# Nanobody variants against a MIP18 family-like protein

The target is an archaeal MIP18 family-like domain-containing protein.

Target sequence: MSLDKKDVMRVLENVYDPEYPASIVEMGMVDEDSVEVGDGEVKVQFKPTTPFCPMGGLIGVLIRYALEKALNVKAEVRVKPGTHLNEAMVNTMINDEAQYKRVLGQLSDMGMLERCVKVK

Starting nanobody, numbered sequentially along the chain: EVQLVESGGRLVRTGGSLRLSCAASGSIRSIFFLGWFRQAPGKEREVVALIVVFLGQIWHADFVKGRFTISRDNAKNTVYLQMNSLKPEDTAVYYCAALDLRTLRWYWGQGTQVTVSS

Predicted starting complex, target first:
């Protein structure tokens, strides 16, 4: 079966904000209009809950982790342009491979992946 | 837990400079963000500058970019905020803050008052 936006949204419904008992979809951080599906690739833009949210980089890493794990795809995750005061830093943390792996490793060591990502 | 103690806030004139210090102690190994927020009367607390500790990356809010510089002395576990070209709009209580990845909680210092007079 080919991958579509509904498959992506189903995964994102199981990504939870570290501070709130709600998925990032329920909080309005992502929607289908923010998702692009290609051949073996997924692109997602997310909107942090406030224009300045220092947790934005961590949330982006959680989104990327969830998509790549659940769907076995390459995921490009970015902050929606104009919605974060430090987009470049956030997008680099998520998409620079060395930074992503270091942040992901620290999140794994602290148990945050199990707490925030509920994909099988 | 991490403990944070700020110092250096005082009254300064418009155009002046000031350096704030924050001594961090306790459980510092799981700190992801370390830096400064501020809160003016009647306004919500806002980030001023942060260091992503284990990456060494520095972030400044756009409204203070070019005027404020965050730095850290790892040997002393101290973070500084150098504030130049101060404006009356910078008047606020400045808080040292740390995000601990183990608890997923922000920890705060007591705050230090900065007042910029015309």
């Amino acid at each position: 079966m080919s991958l579509d936006k509904k498959d992506v949204m189903r995964v994102l419904e199981n990504v939870y904000d570290p501070e709130y008992p709600a998925s990032i979809v329920e909080m309005g951080m992502v929607d289908e209009d923010s998702v692009e599906v290609g051949d073996g690739e997924v692109k997602v833009q997310f909107k942090p809950t406030t224009p300045f949210c220092p947790m934005g980089g961590l949330i982006g890493v959680l989104i990327r982790y969830a998509l790549e794990k659940a769907l076995n795809v390459k995921a490009e995750v970015r902050v929606k342009p104009g919605t974060h005061l430090n987009e470049a830093m956030v997008n680099t943390m998520i998409n620079d491979e060395a930074q992503y792996k270091r942040v992901l490793g620290q999140l794994s060591d602290m148990g945050m992946l199990e707490r925030c990502v509920k994909v099988k | 837990e991490v403990q944070l103690v700020e110092s250096g806030g005082r009254l300064v004139r418009t155009g002046g400079s000031l350096r704030l210090s924050c001594a961090a102690s306790g459980s510092i190994r799981s700190i992801f963000f370390l830096g400064w927020f501020r809160q003016a009367p009647g306004k919500e607390r806002e980030v001023v500058a942060l260091i992503v500790v284990f990456l060494g990356q520095i972030w400044h809010a756009d409204f203070v970019k070019g005027r404020f510089t965050i730095s850290r002395d790892n040997a002393k576990n101290t973070v500084y905020l150098q504030m130049n070209s101060l404006k009356p709009e910078d008047t606020a209580v400045y808080y040292c803050a740390a995000l601990d990845l183990r608890t997923l909680r922000w920890y705060w210092g007591q705050g230090t008052q900065v007042t910029v007079s015309s």

All structures and binding outcomes here come from computational predictions, not measurements.

## The CDR2 and CDR3 contacts

The first design combines W59Y in CDR2 with L101R in CDR3, and predicted binding is much weaker than for the start. In the starting nanobody, W59 hydrogen-bonds to target N86 and rests against M89, while L101 lies on target Q106 and L107. The variant cannot be placed reliably, and neither substitution can be blamed alone. The start remains the working design.

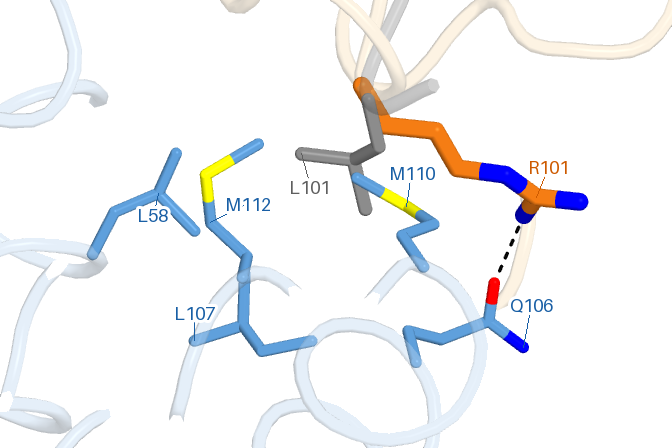
L101R beside target L58, Q106, L107, M110 and M112, with the old side chain gray, the new one orange and target residues blue. Only one of the repeated predictions is pictured each time, with dashes for its possible hydrogen bonds; the text follows the consensus of the predictions, so the two can differ.

## CDR1 and CDR2 against the target helices

F32I, in CDR1, is predicted to destabilize the complex. F32 spans a hydrophobic patch formed by target L58, M93 and V103. Isoleucine reaches only L58, and binder L101 also loses target Q106. The shorter, branched side chain probably leaves the patch underfilled.

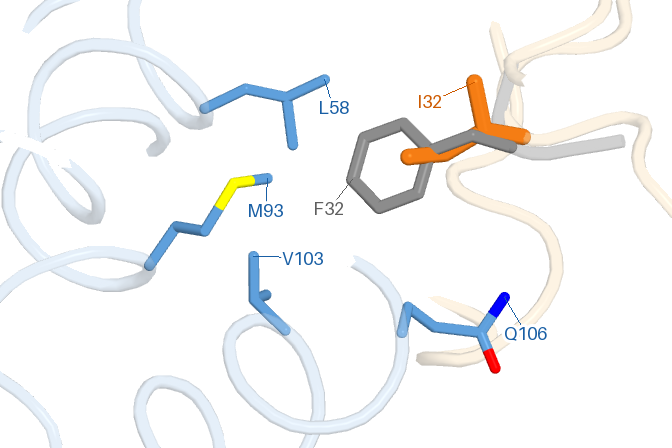
F32I with target L58, M93, V103 and Q106.

Pairing F32W with R102L in the binder's CDR3 is expected to reduce affinity. A larger ring replaces the one on the hydrophobic patch, and leucine replaces an arginine that lies against target M110. No dependable bound structure emerges, so contacts cannot show which change matters.

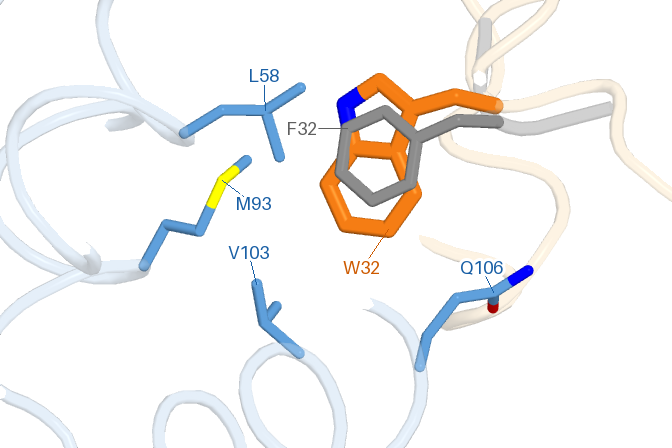
F32W with target L58, M93, V103 and Q106.

I58A, in CDR2, leaves predicted binding essentially unchanged. Neither isoleucine nor alanine keeps a consistent contact with the target, which may explain the tolerance. The substitution is not carried forward.

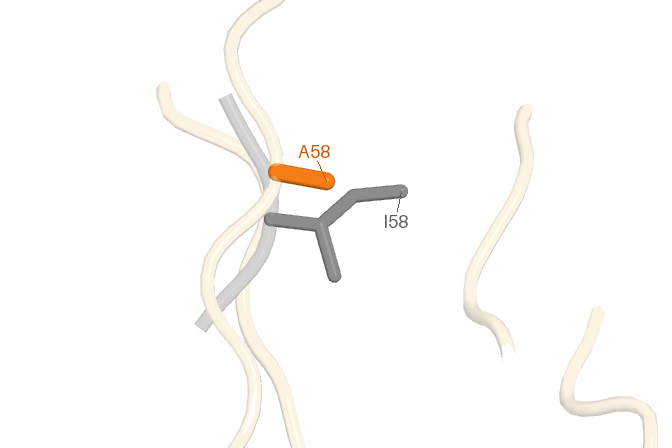
I58A, with no target residue near enough to draw.

With F32Y, the modelled interaction gets much weaker. Tyrosine adds only a hydroxyl to the ring that contacts target L58, M93 and V103, yet the nanobody's placement becomes uncertain. A plausible reason is the cost of burying a polar group among nonpolar side chains.

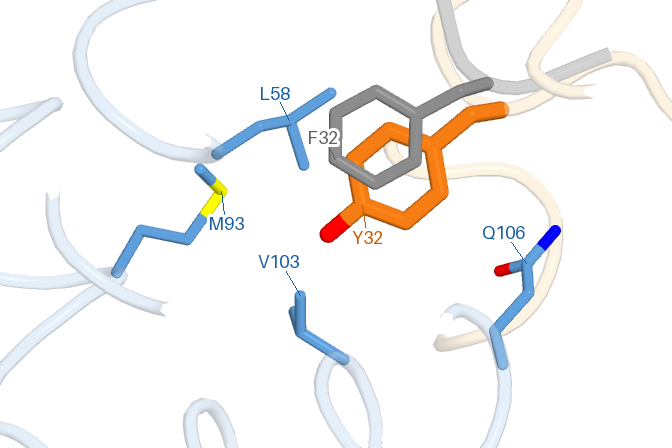
F32Y with target L58, M93, V103 and Q106.

L55F, in CDR2, is predicted to destabilize the complex. Phenylalanine retains leucine's contacts with target Q99 and R102 and adds V103, so the contacts do not explain the decline.

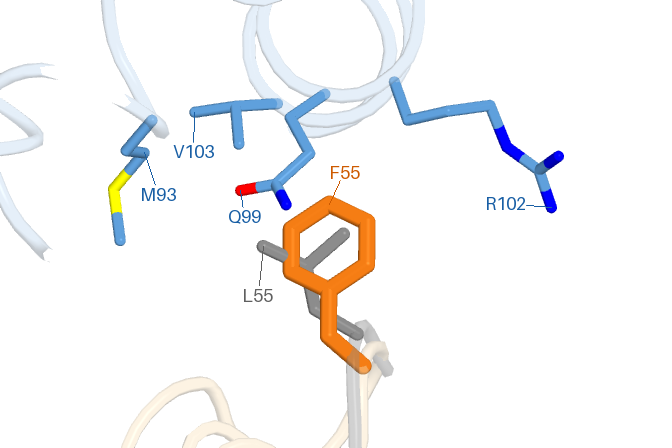
L55F with target M93, Q99, R102 and V103.

At the neighboring position, F54I is expected to enhance affinity greatly. Isoleucine preserves the backbone hydrogen bond to target R102 and the packing against R102 and Q106. It gives up target V103, which binder L55 now reaches. The smaller side chain may let CDR2 settle more comfortably against this helix. This variant becomes the working design.

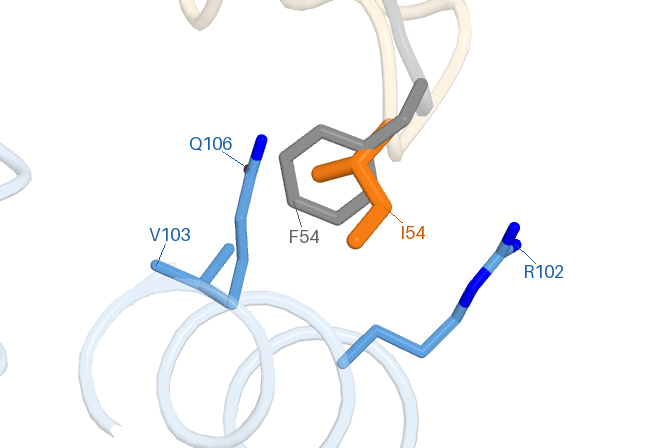
F54I with target R102, V103 and Q106.

On that background, F32L makes predicted binding weaker. Leucine only grazes target L58 and Q106, losing phenylalanine's hold on M93 and V103. Binder R29 and I31 gain backbone hydrogen bonds to target Q106, but these apparently do not make up for the lost packing.

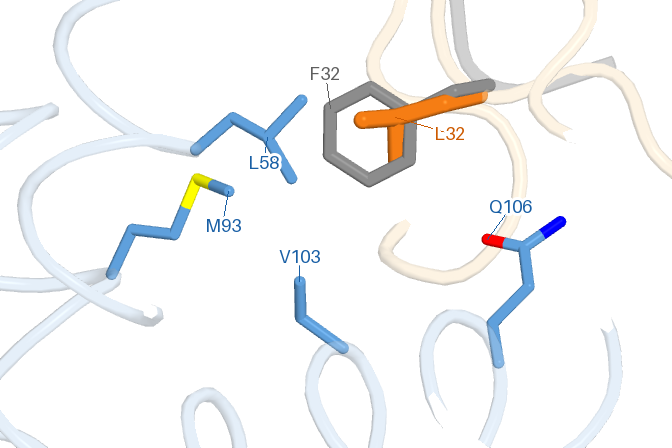
F32L with target L58, M93, V103 and Q106.

Together, I31R and F32N are predicted to destabilize the complex severely. I31 only brushes target Q106, whereas F32 covers the hydrophobic patch. A polar asparagine there is the likelier cause, although the substitutions are not separated and the variant has no trustworthy bound model.

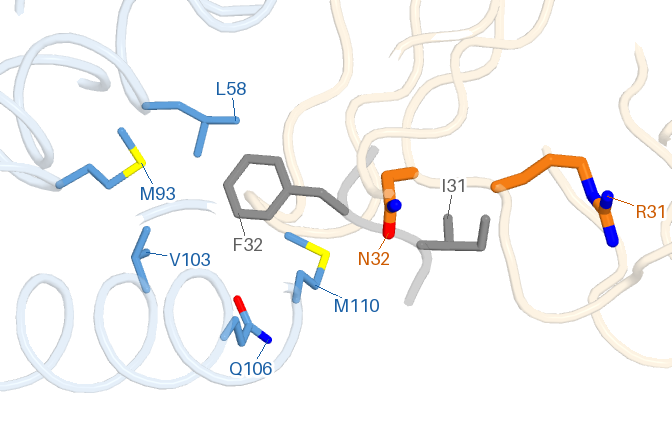
F32N and I31R with target L58, M93, V103, Q106 and M110.

F32S alone makes the modelled interaction much weaker. Serine holds no stable contact with the target, and the surrounding interface shifts. Binder F33 picks up target L58, F37 meets target F52, and I54 reaches target V103. Meanwhile, binder V52 loses target M93, Q57 loses target M89, and I54 loses its backbone hydrogen bond. The F32 ring thus seems to help position CDR2 as well as fill its own site.

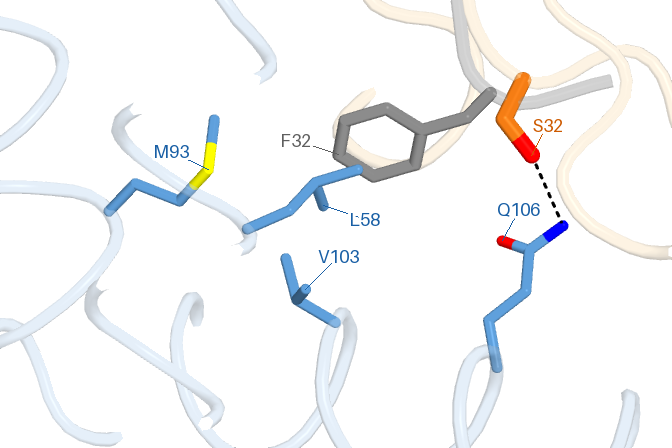
F32S with target L58, M93, V103 and Q106.

## CDR3 and the contacts around the target loops

A design with W59Y and L101H is expected to reduce affinity sharply. In the working design, W59 lies across target P54, M89, V90 and M93. L101 touches target Q106, L107 and M110 and makes a backbone hydrogen bond to R115. Both replacements are more polar and may suit these largely nonpolar surfaces poorly, but the variant's binding geometry is too uncertain to tell.

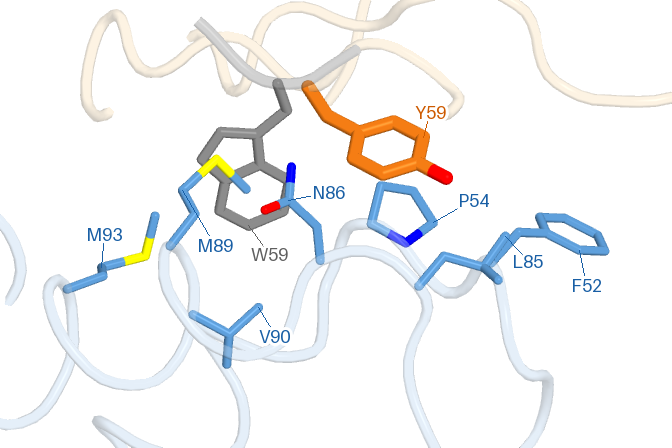
W59Y with target F52, P54, L85, N86, M89, V90 and M93.

For F33L with L99E, predicted binding is much weaker. Binder position 33 still meets target P54 and position 99 still meets M55, but the new glutamate sits near target E19, where like charges probably repel. Binder W59 also trades target V90 and M93 for N86, and Q57 loses target M89. New contacts from I31 to target Q106 and from L101 to target L58 do not appear to compensate. The share due to F33L is unknown.

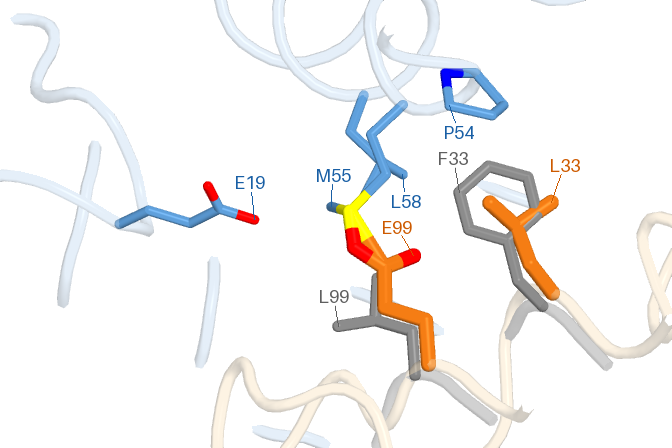
L99E and F33L with target E19, P54, M55 and L58.

Combining I58E with L104T is predicted to stabilize the complex. L104 rests against target P18, M112 and R115. Threonine keeps P18, gives up M112, adds E19 and hydrogen-bonds to R115, suggesting that a small polar residue suits this charged spot. Binder position 58 goes from skimming target M89 to no lasting contact, and Q57 also loses M89. Binder R29 and I31 gain backbone hydrogen bonds to target Q106. Neither substitution is tested alone, and both enter the working design.

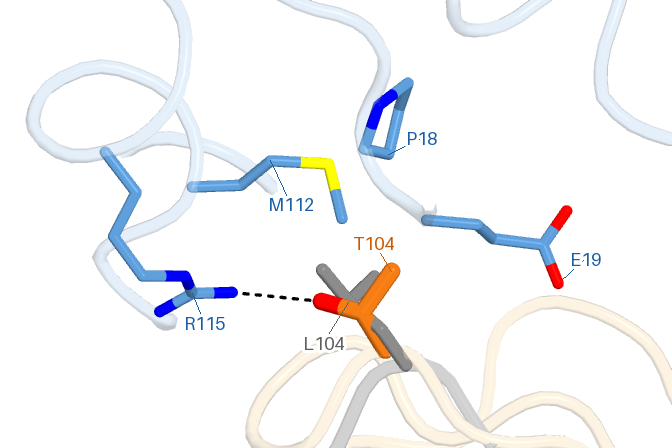
L104T with target P18, E19, M112 and R115.

## The helix face around target Q106

With I54W, the modelled interaction gets far weaker. Tryptophan contacts target Q106 and M110 but loses isoleucine's packing and backbone hydrogen bond with target R102. Binder R29, I31 and L101 all lose their contacts with Q106. As with the starting phenylalanine, a bulky ring seems to fit here less well than isoleucine.

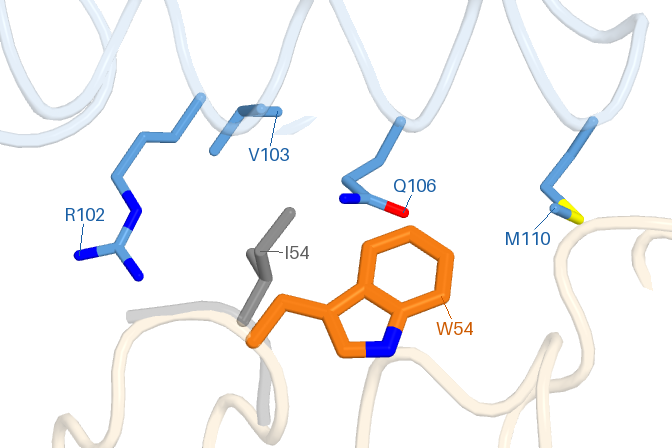
I54W with target R102, V103, Q106 and M110.

S30Q with L101D is expected to reduce affinity greatly. S30 lies against target M110, and L101 now nestles among target Q106, L107, M110 and M112. A carboxylate would probably be costly in that mostly hydrophobic site, but the variant yields no reliable complex, and S30Q may contribute.

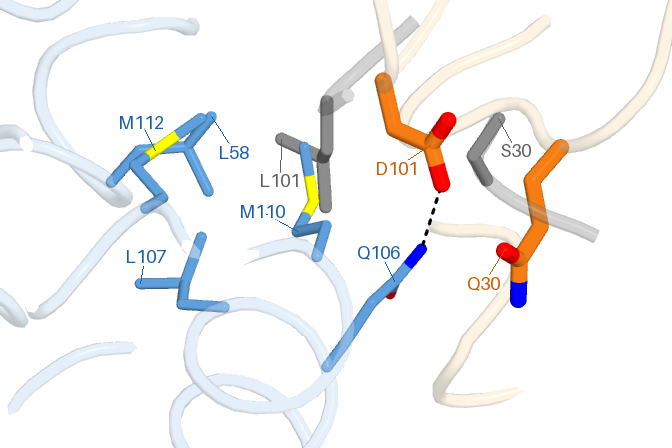
L101D and S30Q with target L58, Q106, L107, M110 and M112.

L101F alone is predicted to destabilize the complex strongly. Phenylalanine keeps leucine's packing partners and adds target L58, but the backbone hydrogen bond to target R115 disappears. So do the bonds from R29 and I31 to target Q106, and the packing of I54 against target R102. The larger ring may push the neighboring loops out of position.

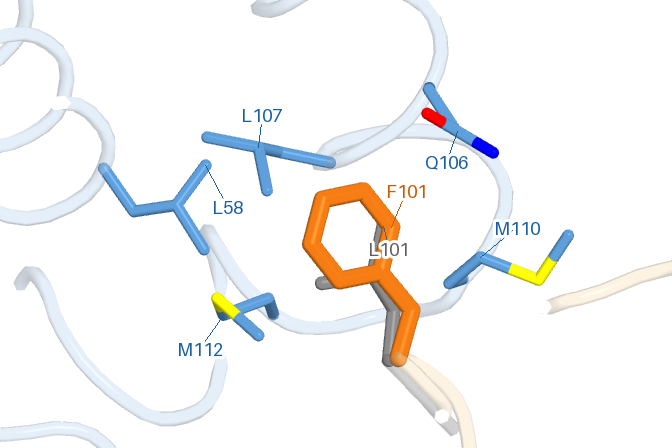
L101F with target L58, Q106, L107, M110 and M112.

## The interface as a whole

The best design carries F54I, I58E and L104T, and its predicted binding is much stronger than the start's, with a confidently modelled interface.

Final sequence: EVQLVESGGRLVRTGGSLRLSCAASGSIRSIFFLGWFRQAPGKEREVVALIVVILGQEWHADFVKGRFTISRDNAKNTVYLQMNSLKPEDTAVYYCAALDLRTTRWYWGQGTQVTVSS

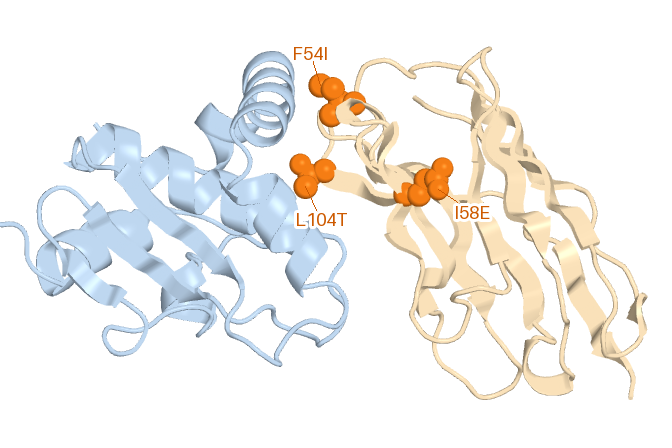
The final complex, with the target pale blue, the binder pale orange and side chains that differ from the start as orange spheres.

The predictions favor closely fitted hydrophobic side chains. Binder position 32 does best with phenylalanine on target L58, M93 and V103. Position 101 does best with leucine against target L107, M110 and M112. Along the target helix from Q99 to Q106, isoleucine at binder position 54 and leucine at 55 are preferred to the aromatic residues tried.

Around this core, the best design keeps F33 and W106 on target P54, L99 on target M55 and W59 on target M89, although none is varied alone. It also has backbone hydrogen bonds to target R102, Q106 and R115. Threonine at binder position 104, beside target E19 and R115, is favored in combination with glutamate at 58, a position that otherwise contributes little contact.

The models argue against smaller or more polar residues at binder position 32 and against bulky rings at 54, 55 or 101. With less certainty, because the evidence comes from paired substitutions, they also disfavor charge at 101 and an acidic residue at 99 near target E19.